Student: How can a small protein grip a site where exposed hydrophobic side chains and loop backbone lie among charged groups? The target is a terminase small subunit from Pseudomonadota, and the binder is a 63-residue minibinder.

Target sequence: MSKPKISLNKLGEYLDATPSRRRRIIQDQQNPEPFITTRYQDARECIINFIAGGMIDDANLLESAQELRENHYSTPFVQQDKRASAEAMEQFLDIADNIDIDGLRVERIDKTQSSIMEVAGVDVSIRPDAILKDEETGQIKGAIKLHFSKTHPLNEKSAGYVATTLKVYLENGNKESTIDPKKCYLIDIPTAKATTASKAHKKKMNDVEAACEEIDARWKKEEA

Starting binder: MKRFFRDYSEEEREEIVRAFVKKVLKSPDFDYNYSEEELIAKVEQGAASDSEYFAIMLDFIES

This is the structural model for those sequences.
């Protein structure tokens, strides 16, 4: 029996999914296709660099998007991915004003470092796209998580679960810091929405725990 | 540029697979039950058995 495992974004999608889609999400997490996990890498890199630069150089972000649209790629799969990344980068500009990073330094994350939170026997991969630190003290205040799926965007409720789980993860790992719920962002790019964590997280985390209990049970059933 | 993974030298095949694996490991949504060794083996098998898989893989590496 493999250890049940799910990414934070897929957990958010799971929470709003039909029973049949939940089975598919579990199956995909058990035997993932590596190509799928490489989607939107250009968008993630460019958007986080834009945020880290203070969200002021719109022209640079748009130039990068135009390059992705204009470059030639030899397969339809990669060409579609690059065009999807360019679209996501352009769409992010509609969201940028909703993200308050005043007084915060944006720290990009080394993607090779594991960020696991165990919930009800399930390893949840958190992997923030960026950490937000107080400019003056260096104290961690929050984080940013990006979501790109156009076919399964996160609604406000599911985005709230994701942002709140992100906050709890940061609190657990940084006991000396005061994490600001308003600085724990889930950014759903297809719907142009930025959602922040709940201050009082008990009910949301009870719901997340219940979902992970279901994931654990389904994981064992799908492997049998 | 060779169409089939098997037409590359052993050293070239290792280099290609490792380059693609690096891109996969960078994904924030990648969190599967594979060790790095298991991921390398899965990618090698895909590349060797499916020319479309290999073409997409090379295209990602070069992009």
């Amino acid at each position: 029996m493999s250890k049940p495992k799910i990414s934070l974004n897929k957990l958010g999608e799971y929470l709003d999914a039909t029973p049949s889609r939940r089975r598919r999400i579990i199956q995909d997490q058990q035997n993932p296709e590596p190509f799928i996990t490489t989607r939107y890498q250009d968008a993630r890199e460019c958007i986080i660099n834009f945020i880290a630069g203070g969200m002021i150089d719109d022209a640079n972000l748009l130039e990068s998007a135009q390059e992705l649209r204009e470059n030639h790629y030899s397969t339809p799969f990669v060409q579609q991915d690059k065009r999807a990344s360019a679209e996501a980068m352009e769409q992010f500009l509609d969201i940028a004003d909703n993200i308050d990073i005043d007084g915060l330094r944006v720290e990009r994350i080394d993607k090779t470092q594991s960020s696991i939170m165990e919930v009800a026997g399930v390893d949840v991969s958190i992997r923030p796209d960026a950490i937000l630190k107080d400019e003056e003290t260096g104290q961690i205040k929050g984080a940013i998580k990006l979501h790109f799926s156009k076919t399964h965007p996160l609604n406000e409720k599911s985005a709230g679960y994701v942002a709140t789980t992100l906050k709890v993860y940061l609190e657990n790992g940084n006991k000396e810091s005061t994490i600001d719920p308003k600085k724990c962002y889930l950014i759903d790019i297809p719907t142009a929405k930025a959602t922040t964590a709940s201050k009082a997280h008990k009910k949301k985390m009870n719901d997340v725990e219940a979902a992970c209990e279901e994931i654990d049970a389904r994981w064992k059933k799908e492997e049998a | 540029m060779k169409r089939f993974f098997r037409d590359y030298s052993e050293e070239e095949r290792e280099e290609i697979v490792r380059a693609f694996v690096k891109k996969v490991l960078k994904s924030p949504d990648f969190d599967y039950n594979y060790s790095e060794e298991e991921l390398i083996a899965k990618v090698e098998q895909g590349a060797a058995s499916d020319s479309e898989y290999f073409a997409i893989m090379l295209d990602f590496i070069e992009s």

Tutor: It has to cover the greasy surfaces while finding partners for any polar groups it shields from water. All structures and binding effects here are computed estimates that would need experimental confirmation. Each round makes its substitutions in the best design so far.

Student: Round one makes Y32L and Y53I. The binder's loop residue Y32 rests against target P32 and T37, and Y53, in helix 3, against target F35. Are these tolerated without loss of affinity?

Tutor: No, predicted affinity falls sharply, so the starting design stays. No reliable bound arrangement emerges. Smaller aliphatic side chains may cover this target loop poorly, but either substitution could be responsible.

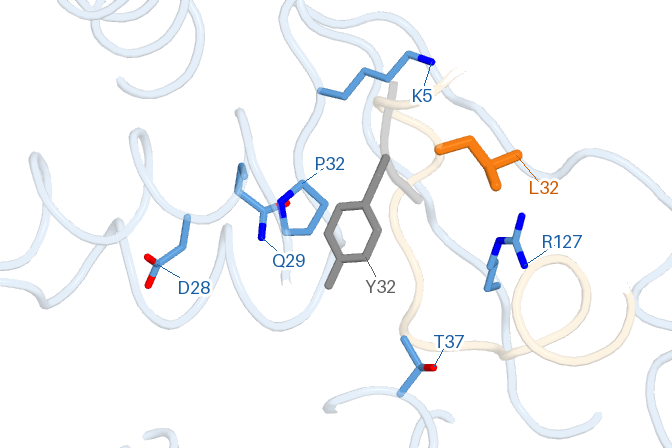
Y32L is shown near target P32 and T37, with the old side chain gray, the new one orange and target residues blue. Throughout, dashed lines are the polar contacts of just the one model drawn; the description keeps to bonds found in a majority of the models.

Student: In the binder's loops, P28 touches target R44, while S63 touches target Y73 and hydrogen-bonds to target K82. Would P28K with S63E be a gain or a loss?

Tutor: A large predicted loss, with the binder's placement uncertain. Replacing proline may loosen the loop, and lysine would bring positive charge near an arginine.

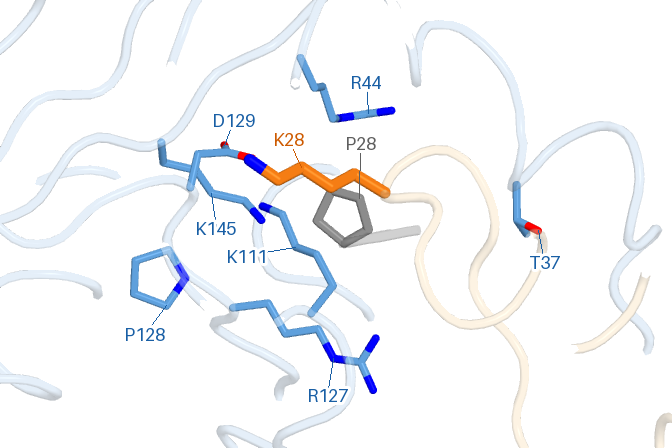
P28K is overlaid on the earlier pose, near target R44, R127 and K145.

Student: Binder V43, in helix 2, grazes target P34, and M57, in helix 3, lies against target F35. Is binding impaired by V43W with M57L?

Tutor: Yes, severely in the prediction, and no convincing complex forms. Tryptophan might crowd its neighbors, or branched leucine might fit less well than flexible methionine.

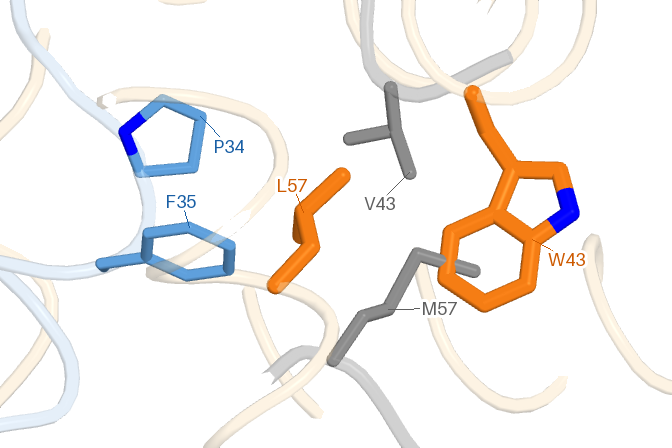
V43W and M57L are overlaid on the earlier pose beside target P34 and F35.

Student: In helix 3, I56 contacts target F35, T75 and F77, and F60 contacts target F35, T38, F77 and V78. Can I56M with F60Y be regarded as beneficial?

Tutor: Yes, the pair is predicted to help and is carried forward. The binder shifts, placing M56 against target T37 and F77. Y60 still meets target T38, F77 and V78, and now hydrogen-bonds to target D81 and the T38 backbone. Its hydroxyl plausibly anchors the ring at the patch's polar edge, though methionine and the shift may also contribute.

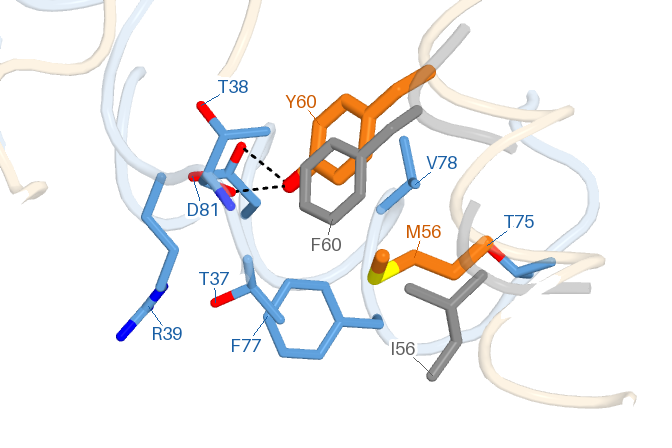
F60Y and I56M appear with target T37, T38, F77 and D81.

Student: K26, in helix 1, brushes target Q41, R44, K111, T112 and R127, while loop residue Y34 leans on target P32. What is the expected effect of K26S with Y34Q?

Tutor: They are expected to diminish binding and are dropped. S26 remains peripheral and Q34 still meets target P32, so the contacts offer little explanation.

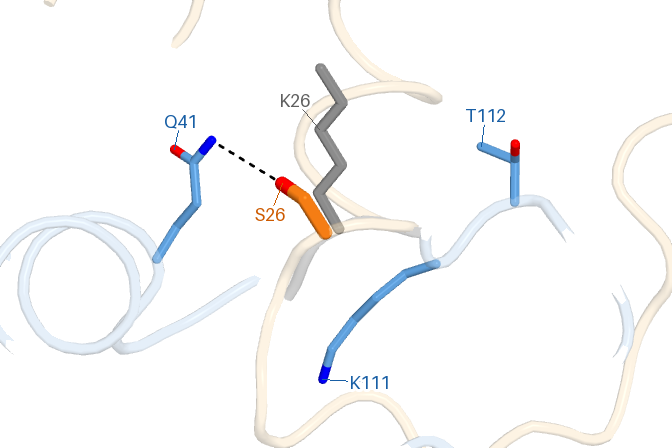
K26S is shown with target Q41, K111 and T112.

Student: Loop residue F30 now only skims target I36 and R127, and M56 sits on target T37 and F77. Are F30Q and M56R tolerated?

Tutor: No, modelled affinity drops steeply, leaving no dependable pose. Arginine may be costly to shield from water beside a phenylalanine, and losing the F30 ring could unsettle the binder's loop.

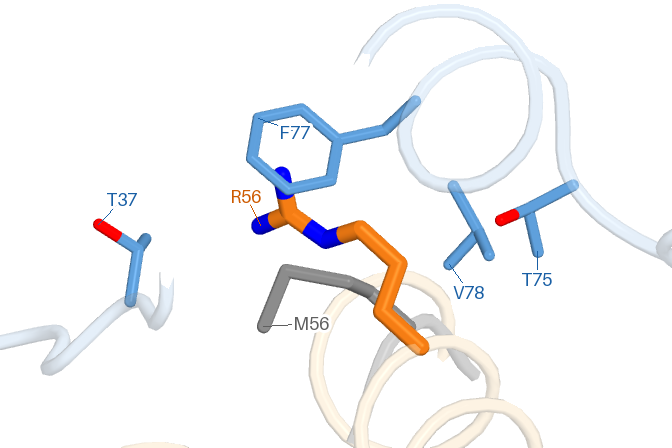
M56R is shown with target T37, T75, F77 and V78.

Student: In that loop, D31 touches target S7 and Y32 touches target P32. Would D31A with Y32F be a gain or a loss?

Tutor: A large computed loss, without a trustworthy complex. Phenylalanine keeps the ring, which suggests that the aspartate's carboxylate, the tyrosine's hydroxyl or both matter.

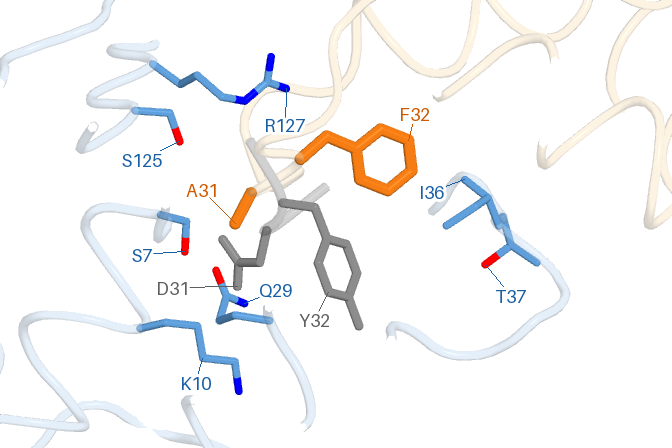
Y32F and D31A are overlaid on the earlier pose near target S7, Q29 and I36.

Student: F20, in helix 1, contacts target T38. Y60 links the target's T38 backbone and D81 while covering its F77 and V78. Is binding impaired by F20Q with Y60Q?

Tutor: Yes, predicted binding is impaired. Q20 hydrogen-bonds to the target's I36 backbone. Q60 keeps the bond to target T38 and contact with V78, but loses target F77 and D81. Backbone hydrogen bonds apparently cannot replace all that the aromatic residues supply.

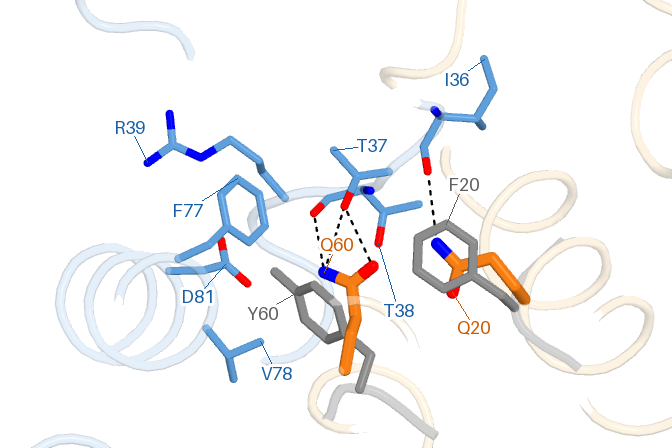
Y60Q and F20Q appear with target I36, T38, F77 and D81.

Student: Y32 rests on target P32, while Y53 lies against target F35 and I36 and hydrogen-bonds to the latter's backbone. Can Y32Q with Y53W be regarded as beneficial?

Tutor: No, they are predicted to be highly detrimental, and the binding mode is unresolved. Tryptophan cannot place a donor where tyrosine's hydroxyl sits, and glutamine gives up a ring; either might explain it.

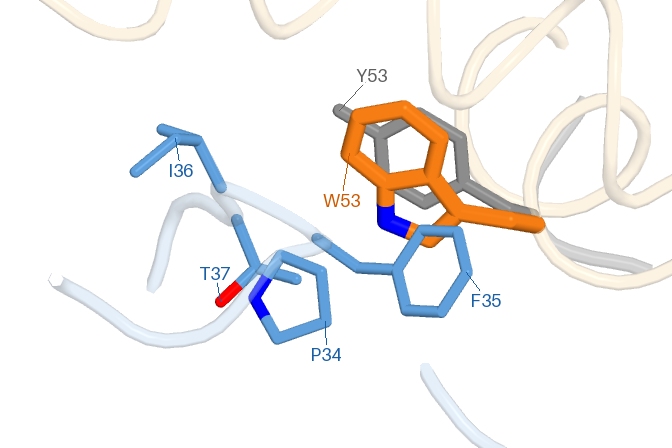
Y53W is overlaid on the earlier pose beside target F35 and I36.

Student: Y34 contacts target P32, whereas Q45, in helix 2, has no consistent target partner. What should I expect from Y34K with Q45S?

Tutor: Much weaker predicted binding, with no settled pose. Lysine may be unwelcome near target K5, and serine could weaken the binder's helix.

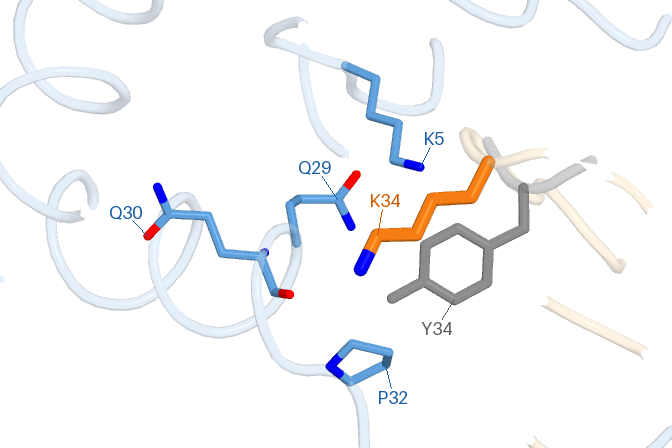
Y34K is overlaid on the earlier pose near target K5 and P32.

Student: V24, in helix 1, meets target I36, and Y32 meets target P32. Are V24Q and Y32Q tolerated without loss of affinity?

Tutor: No, much of the predicted affinity goes, and the binder cannot be placed reliably. Both put polar amides at hydrophobic contacts. Every replacement of Y32 so far fares badly, which implicates it, although each comes with another substitution.

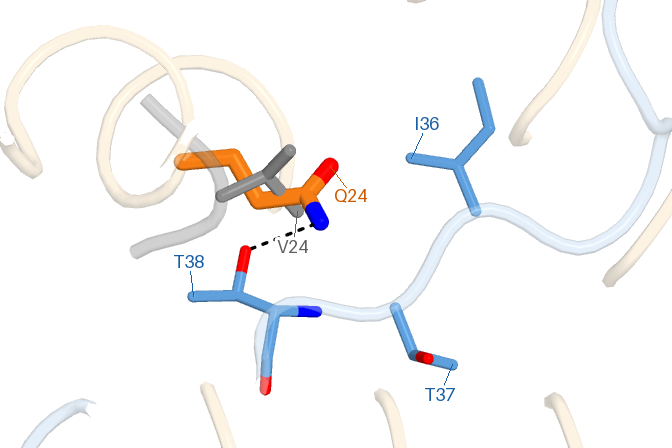
V24Q is shown with target I36, T37 and T38.

Student: L25, in helix 1, touches target T112 and hydrogen-bonds through its backbone to target R127. L39, in helix 2, touches target I36. Would L25G with L39K be a gain or a loss?

Tutor: A heavy predicted loss, with no clear docking arrangement. Glycine could fray the helix that positions the backbone bond, while lysine brings charge to a greasy contact.

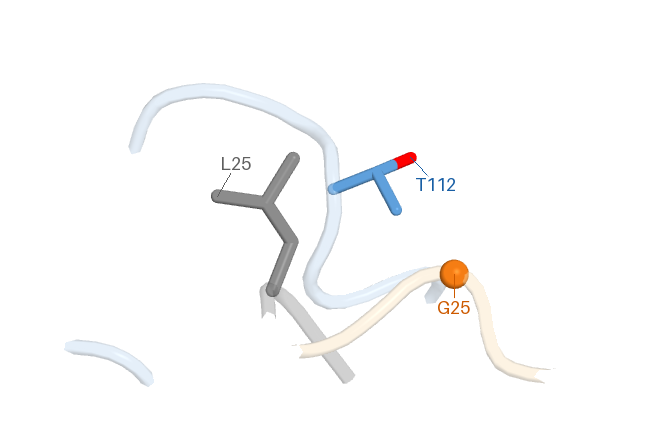
L25G is overlaid on the earlier pose beside target T112.

Student: P28 now nestles against target Y40, R44 and F148, and Y34 against target P32. Is binding impaired by P28L with Y34M?

Tutor: Yes, in the model it is. The binder shifts, with L28 only grazing target Q41, K111 and R127, and M34 grazing target N31. Binder D29 gains salt bridges to target R44 and K145, but these seemingly cannot offset the lost packing.

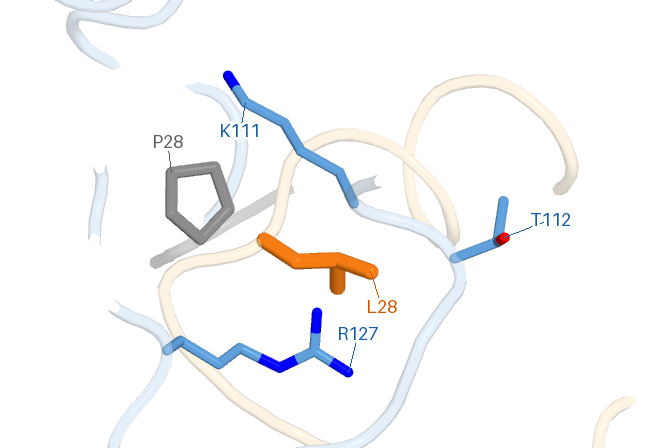
P28L appears near target K111, T112 and R127, with the old binder overlaid on the new pose.

Student: Loop residue S27 touches target T38 and hydrogen-bonds to it, to the target's R39 backbone and, through its own backbone, to target R127. S49, in helix 2, hardly reaches target F35. Can S27N with S49I be regarded as beneficial?

Tutor: Yes, predicted binding improves, and both join the best design so far. N27 keeps the bonds to target T38 and R127, I49 settles onto target F35, and binder D29 gains a hydrogen bond to target N9. Covering the ring with isoleucine is a plausible benefit, though its share cannot be separated.

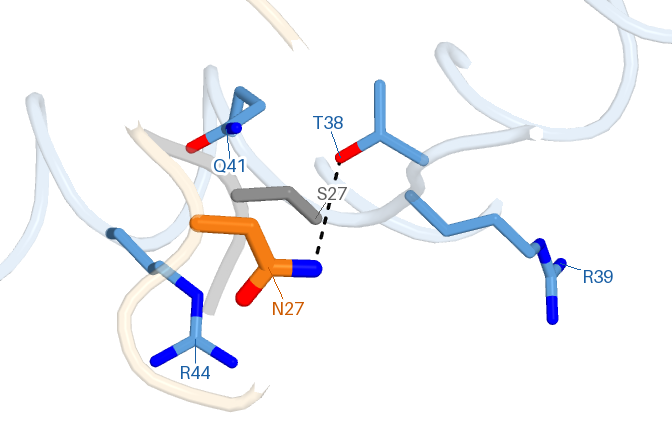
S27N is shown with target T38, R39, Q41 and R44.

Student: In helix 3, A55 lightly touches target T75. D59 contacts target Y73, S74 and V78, and hydrogen-bonds to the target's S74 and T75 backbone and T75 side chain. What is the expected effect of A55E with D59W?

Tutor: They are expected to diminish binding greatly. E55 rests on target T75, and W59 touches target S74 and V78 with a hydrogen bond to S74, but the backbone bonds vanish. Aspartate probably caps the start of the target helix there, accepting bonds that tryptophan cannot.

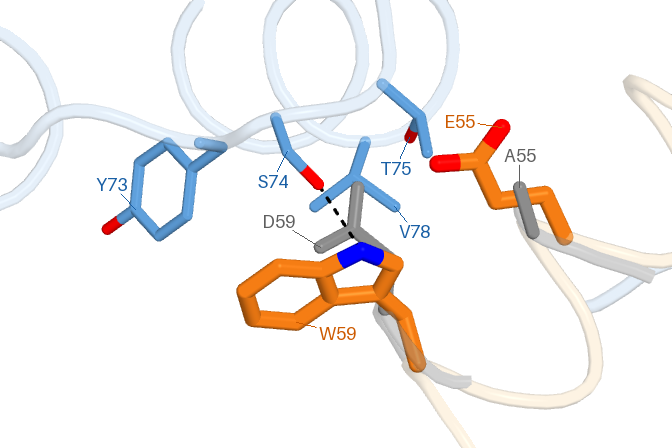
D59W and A55E appear with target Y73, S74, T75 and V78.

Student: K23, in helix 1, hydrogen-bonds through its backbone to target Q41, and Y34 still lies on target P32. Are K23L and Y34M tolerated?

Tutor: Yes, and predicted affinity even improves, so both are kept. L23 retains the backbone bond, and M34 reaches both target P32 and I36. Methionine may suit that nonpolar surface, and removing lysine may ease repulsion from a basic region. Since Y34M also appears in a losing pair, its partner or the surrounding design probably matters.

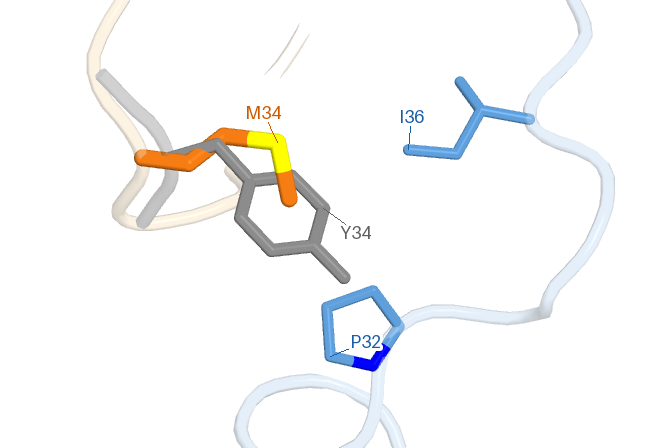
Y34M is shown with target P32 and I36.

Student: Which design is best overall?

Tutor: The one carrying K23L, S27N, Y34M, S49I, I56M and F60Y. It is predicted to bind far better than the start, with a confidently modelled interface.

Its sequence: MKRFFRDYSEEEREEIVRAFVKLVLKNPDFDYNMSEEELIAKVEQGAAIDSEYFAMMLDYIES

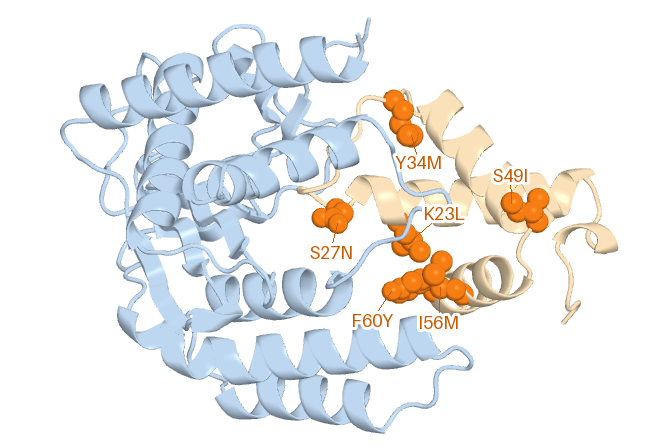
The whole final complex shows the target in pale blue and the binder in pale orange, with side chains that differ from the start as orange spheres.

Student: So what does this target want from a binder?

Tutor: The predictions favor hydrophobic cover for target P32, F35 and I36, supplied by binder Y32, M34, L39, I49 and Y53, with M56 against target F77. They favor tyrosine at binder positions 53 and 60, where a ring can cover nonpolar surface while its hydroxyl reaches target backbone.

The polar regions suit compact hydrogen-bonding side chains: binder D59 at target S74 and T75, D31 at target S7 and Q29, and N27 at target T38 and R44. Binder D29 pairs with target R44 and K145, next to a rigid P28.

Because the substitutions come in pairs, individual preferences remain inferences. Still, the predictions argue against charges or amides at the hydrophobic contacts, bulk at binder positions 43 and 59, glycine at 25, and replacing the binder's P28 or Y32.